Engineer: The target is a bacterial HPt domain-containing protein: MNELKYDIKKIVEFLGGGIDETIIASLIGIFVSSVNDEFPAFAEAVAADDRSAIHKIGHKLKGSSANLGFEYFRKLCEDLEQHARNDLDFDYKAAFEQLGTEKQSIEEWFDSVKADYGL

The starting binder is this nanobody: QVQLVESGGGLVQAGGSLRLSCAASRRTDSIYYFAWFRQAPGKEREFVAKILTITDLTTYGDSVKGRFTISRDKGKNTVYLQMDSLKPEDTAVYYCAALKDFFSSDEVDDYDYWGQGTQVTVSS

Predicted starting complex, target first:
């Protein structure tokens, strides 16, 4: 596993460059807050096998993570979204657990760097 | 609620240029994306371009990339679409849209606010 998986400079490059890192840190904070707001409902949807809700929430979090280039998080959301959209058998619980692990990785990384940006 | 009003549409000959404007009637502090979509007769609304309000990062649909430019004037709460090298297939009603949540999308159903549209007609 690459220990530089999360790097504000890489996110700046993803967004086209020339952007103050403090602005990017603020956007990451907005992303983390948005994920935290959605995650209880997402967990409930997965536990209930609610395909409509899995599709809807997965779609939103796919788009949120795409803003910042969190590609593994985005891919996990896309897998949940697309299988639920198509009403397919899929290990939704396992994929959601992987998403939760990735969420925690991003949060722990961000917590380790956010003070450098006044957050 | 944000109100969006498009202007600048009209008739133009192929190869010509046109600039569309989208005025927001109120502050746009909670808007993360402005976008342009278009709808040709008998077709579904399709994504044209979007701009992320915080960074001014732009994204374009494949059919307009290199010919169209989206931009903003923050002081006037106005979004523009500069359309160069126009082709007859660019003929459509052009819609301005705004997305208040922080997520990237090219999909019509994700956008929260819409203008009424302005007609662009490109003659041969």

How does it sit?

Analyst: Every structure and binding outcome here is a prediction from a modeled interface, not a measurement. Numbering runs sequentially along each chain, without an antibody scheme.

In the binder's CDR3, F102 nestles against target L27, I30, N67 and L68, and F103 covers target K60, G63 and S64. Binder S104 makes backbone hydrogen bonds to target G63 and N67, D101 forms a salt bridge with target K60, and D110 hydrogen-bonds to target H59. In CDR2, I54, T55 and L57 meet target L27, I19 and L15 respectively. In CDR1, Y33 hydrogen-bonds to target N67.

Engineer: Would you keep or drop the binder swap Y32I?

Analyst: Drop it; predicted binding suffers. Y32 only grazes target I30, yet with isoleucine the binder has no reliable placement. So faint a contact doesn't explain the loss.

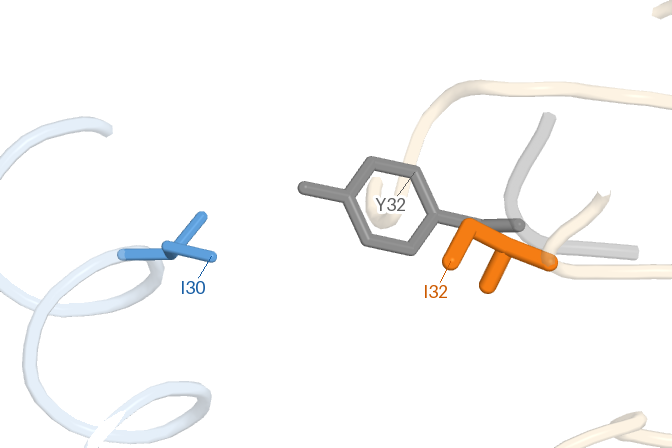
Y32I beside target I30, with the old side chain gray, the new one orange and target residues blue. Dashes in these pictures mark polar contacts in a single prediction; a bond that most other predictions lack is treated as absent in the text.

Engineer: Is it a worse binder after F103D than the incumbent, our best so far?

Analyst: No, it is predicted to bind about the same. The ring's contacts with target K60, G63 and S64 go, as do binder S104's backbone bonds. New hydrogen bonds, from D103's backbone to target N67 and from S104 to target H59, may compensate. The starting design stays.

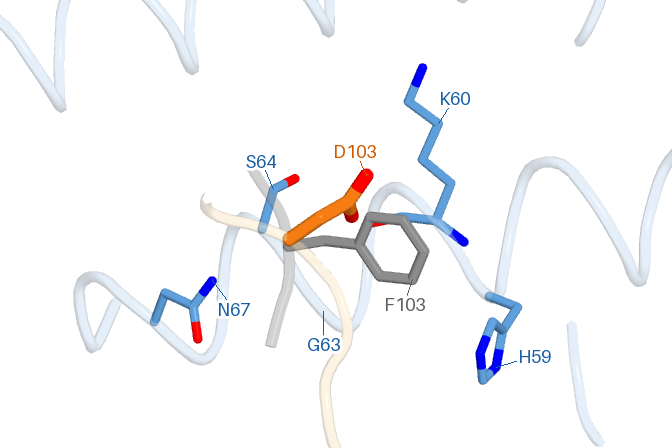
F103D with target H59, K60, G63, S64 and N67.

Engineer: Would Y32L/L57M outcompete the incumbent for the target?

Analyst: No, it is expected to lose. The swaps replace the ring near target I30 and the leucine against target L15. No dependable pose emerges, and neither swap can be blamed alone.

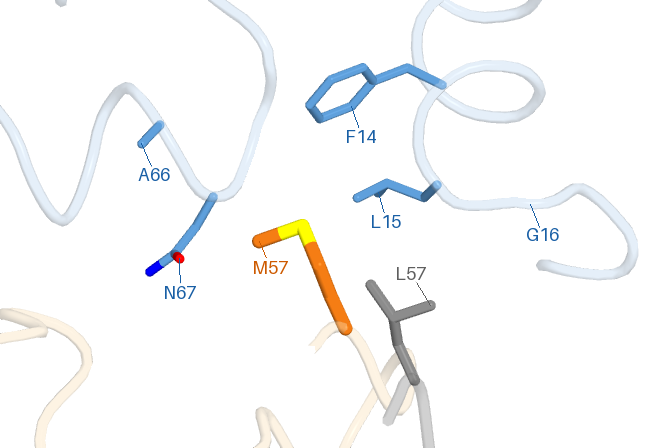
L57M with target F14, L15, G16, A66 and N67.

Engineer: Does L57F/S104A retain less affinity than the incumbent?

Analyst: Yes, it is predicted to retain less. F57 still reaches target L15, but A104 loses serine's backbone bonds to target G63 and N67. Alanine has the same backbone groups, so the loop may have moved, though either swap could be responsible.

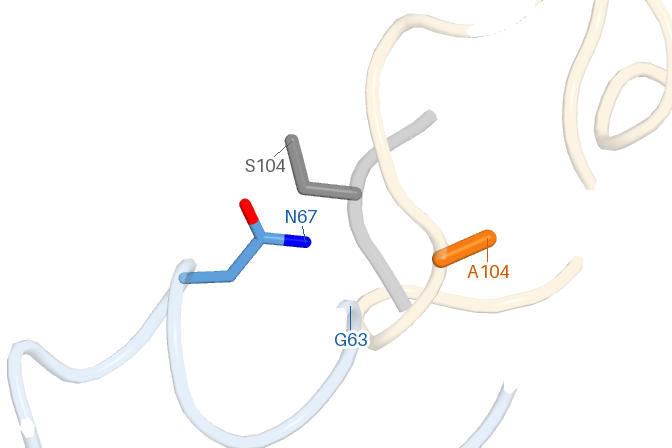
S104A with target G63 and N67.

Engineer: Would F102M/E107K count as affinity-maturing?

Analyst: No, it sharply erodes predicted affinity, leaving no credible pose. It removes the ring from the target's hydrophobic patch and puts a positive charge near target H59 and R85. Either could hurt.

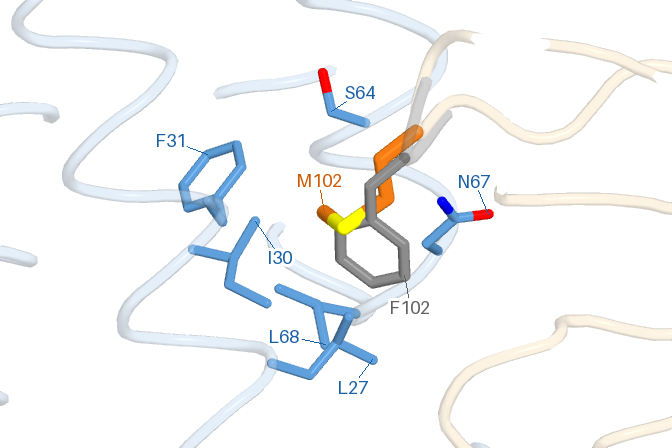
F102M with target L27, I30, F31, S64, N67 and L68.

Engineer: Keep F103N/S104G, or drop it?

Analyst: Drop it; modeled binding weakens. N103 stays against target K60 and hydrogen-bonds to target S64, but G104 loses the backbone bonds, and binder D110 lets go of target H59. Glycine's flexibility may loosen the loop.

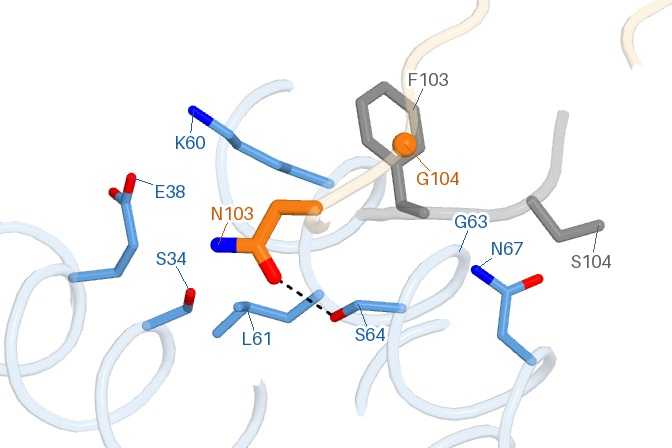
F103N/S104G with target residues including K60, G63, S64 and N67.

Engineer: Does Y32N/F103W make a worse binder than the incumbent?

Analyst: Yes, it is predicted to bind worse. A small amide replaces the ring near target I30, and a bulkier ring replaces the one over target G63. Without a trustworthy pose, the cause stays open.

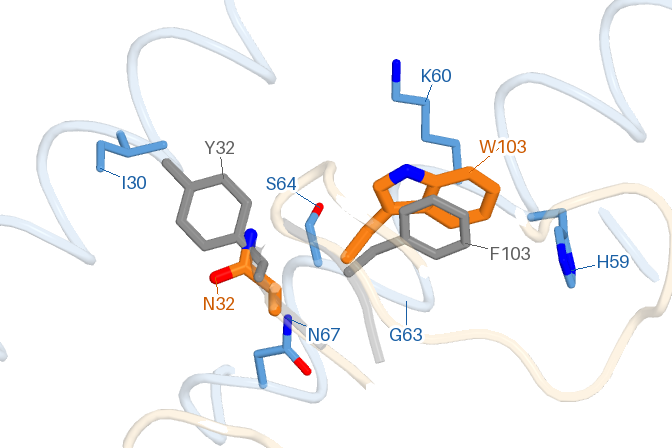
Y32N/F103W with target residues including I30, K60, G63 and S64.

Engineer: Would L52F outcompete the incumbent?

Analyst: Yes, the prediction is that it would. In CDR2, L52 has no lasting target contact, whereas F52 reaches target L27. Binder F102 also gains target F31, though it loses its backbone bond to target N67. The larger ring plausibly fills space along the hydrophobic surface. This variant becomes the incumbent.

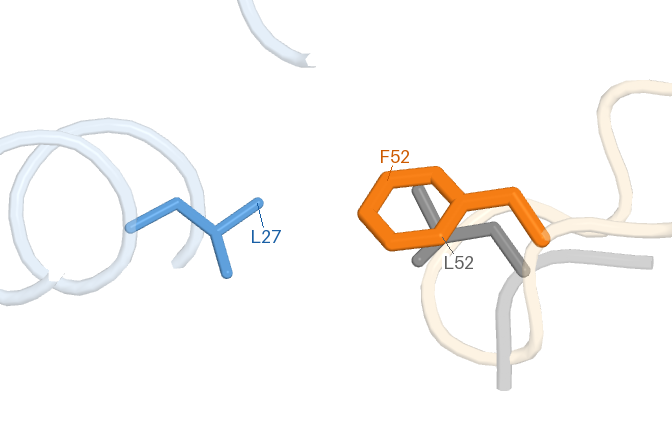
L52F with target L27.

Engineer: Does adding Y32N/D106E leave less affinity?

Analyst: Yes, computed affinity falls. N32 loses tyrosine's light touch on target I30, and binder position 106 makes no steady contact with either side chain. The contacts say little about why.

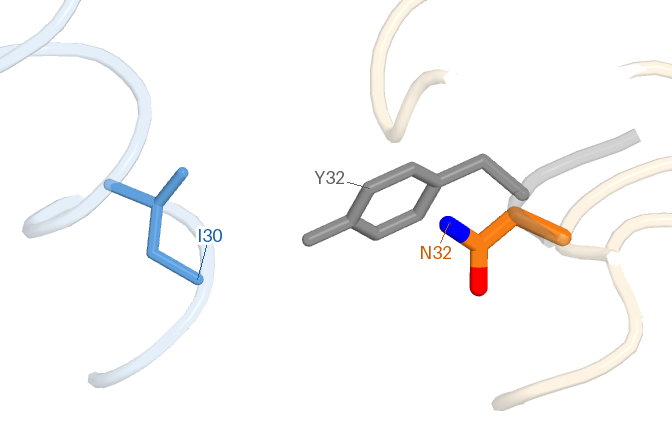
Y32N with target I30.

Engineer: Is F102A an affinity-maturing swap?

Analyst: No, predicted affinity drops steeply. The incumbent's F102 lies against target L27, I30, F31, N67 and L68, and with alanine no convincing pose remains. A methyl group cannot cover that surface, so this single swap suggests the ring is an anchor.

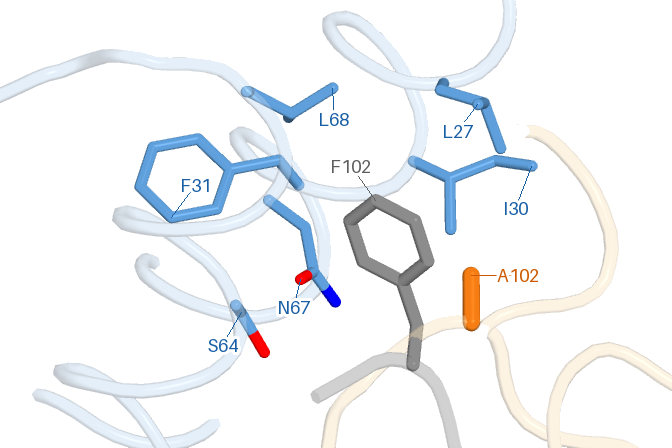
F102A with target L27, I30, F31, S64, N67 and L68.

Engineer: Would you keep F102T/E107H?

Analyst: Drop it; predicted binding suffers badly, and the placement becomes uncertain. Threonine is small and polar for the patch F102 occupies. The variant also removes E107, which in the incumbent touches target H59 and forms a salt bridge with target R85. Both losses may matter.

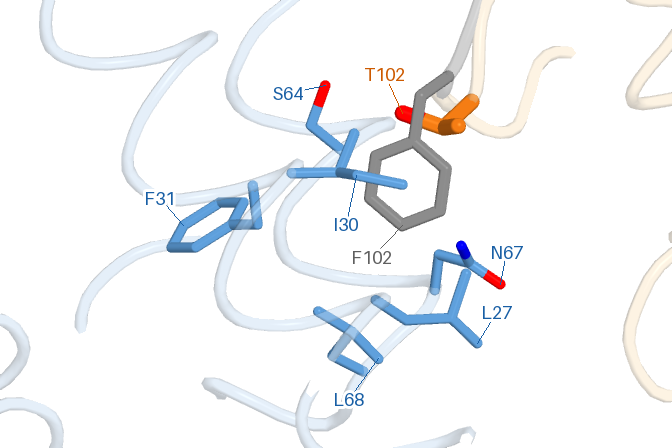
F102T with target L27, I30, F31, S64, N67 and L68.

Engineer: Is the binder worse after T55V/S104T?

Analyst: No, it is predicted to bind better. V55 keeps target I19, a nonpolar partner suited to valine, while losing target L15. T104 keeps the backbone bond to target G63, gives up the one to N67 and gains contact with target A66, perhaps through its extra methyl. The credit can't be divided, and both swaps join L52F in the incumbent.

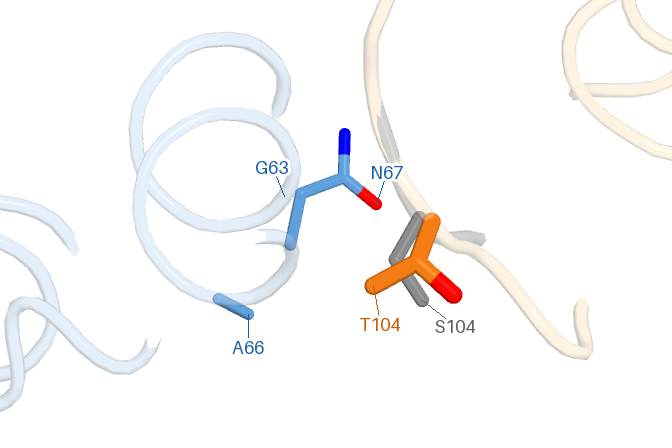
S104T with target G63, A66 and N67.

Engineer: Would Y32I/Y33D outcompete that incumbent?

Analyst: No, it is expected to lose by a wide margin, with no reliable pose. Both CDR1 rings go, and the short aspartate probably cannot reproduce Y33's hydrogen bond to target N67. Y32I was unfavorable alone, so Y33D need not bear all the blame.

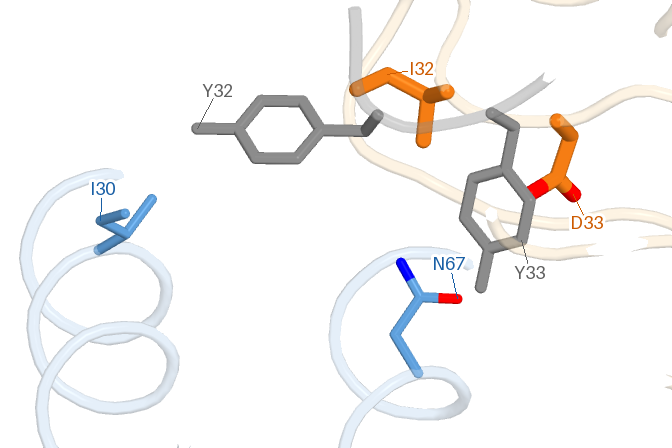
Y32I/Y33D with target I30 and N67.

Engineer: Does L57Y/F103D retain less affinity?

Analyst: Yes, far less is predicted, and the binder finds no settled position. The swaps replace the side chains against target L15 and target K60, G63 and S64. F103D was neutral in the starting design, so the cause could be the tyrosine, the changed background or the combination.

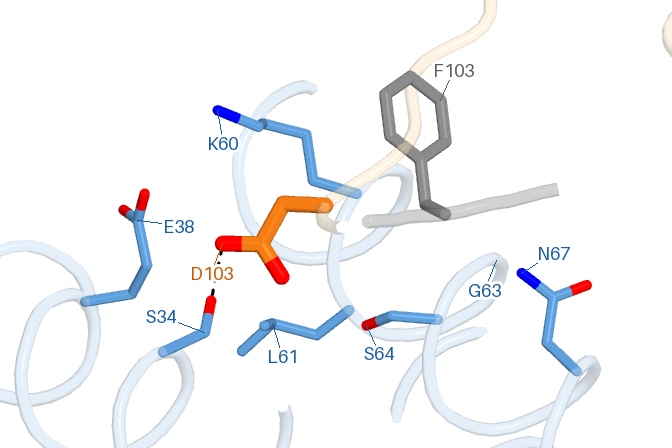
F103D with target residues including K60, G63, S64 and N67.

Engineer: Would F103M mature affinity?

Analyst: No, it erodes modeled affinity severely. The pose shifts, with M103 leaving target G63 and lying against target S34, K60, L61 and S64. Binder D101 loses its salt bridge to target K60, T104 its backbone bond to target G63, and L57 its contact with target L15. Those losses seem to outweigh the new contacts.

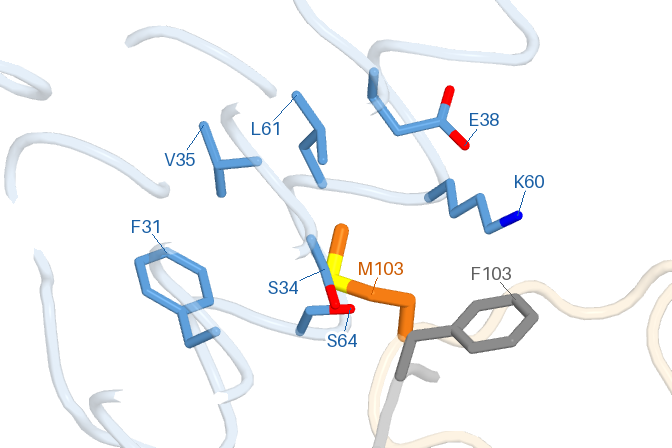
F103M, with the old binder laid onto the new pose, near target residues including S34, K60, L61 and S64.

Engineer: Would you keep or drop F103M/T104D?

Analyst: Keep it; predicted binding improves. Here M103 rests on target K60 and G63. D104 preserves the backbone bond to target G63 and the contact with A66, and adds both contact and a backbone bond with target N67. Since F103M alone fares so poorly, T104D makes the difference in this pairing, perhaps by holding the loop in place. Its effect beside F103 is unknown. Both swaps carry forward.

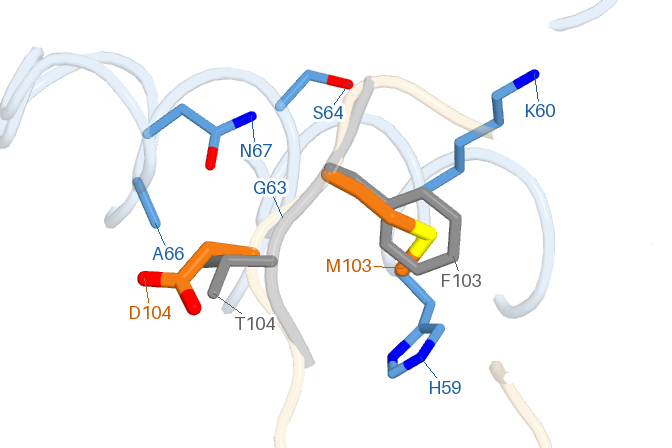
F103M/T104D with target H59, K60, G63, S64, A66 and N67.

Engineer: Which design is best overall?

Analyst: That variant, L52F/T55V/F103M/S104D relative to the start, which is predicted to bind far better than the starting design: QVQLVESGGGLVQAGGSLRLSCAASRRTDSIYYFAWFRQAPGKEREFVAKIFTIVDLTTYGDSVKGRFTISRDKGKNTVYLQMDSLKPEDTAVYYCAALKDFMDSDEVDDYDYWGQGTQVTVSS

Its interface is confidently modeled, with binder F52 now against target L15 and N67.

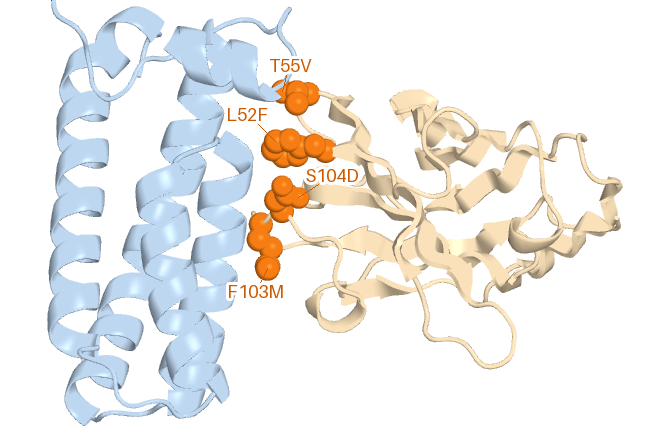
The final complex, with the target pale blue, the binder pale orange and side chains that differ from the start as orange spheres.

Engineer: What does this target want from a binder?

Analyst: The predictions favor phenylalanine at binder 102, against target I30, F31 and L68, supported by a nonpolar CDR2 whose F52, I54, V55 and L57 cover target L15, I19 and L27.

They also favor a residue at binder 104 whose backbone bonds to target G63. Serine, threonine and aspartate can do so, while the variants with alanine or glycine lose that bond. Choose 103 and 104 together, because methionine at 103 is favored beside aspartate and strongly disfavored beside threonine. The best design also keeps binder Y33 on target N67, D101 on target K60 and D110 on target H59.

The predictions argue against shrinking F102, and against replacing binder Y32: its contact looks slight, yet every variant that changes it fares worse.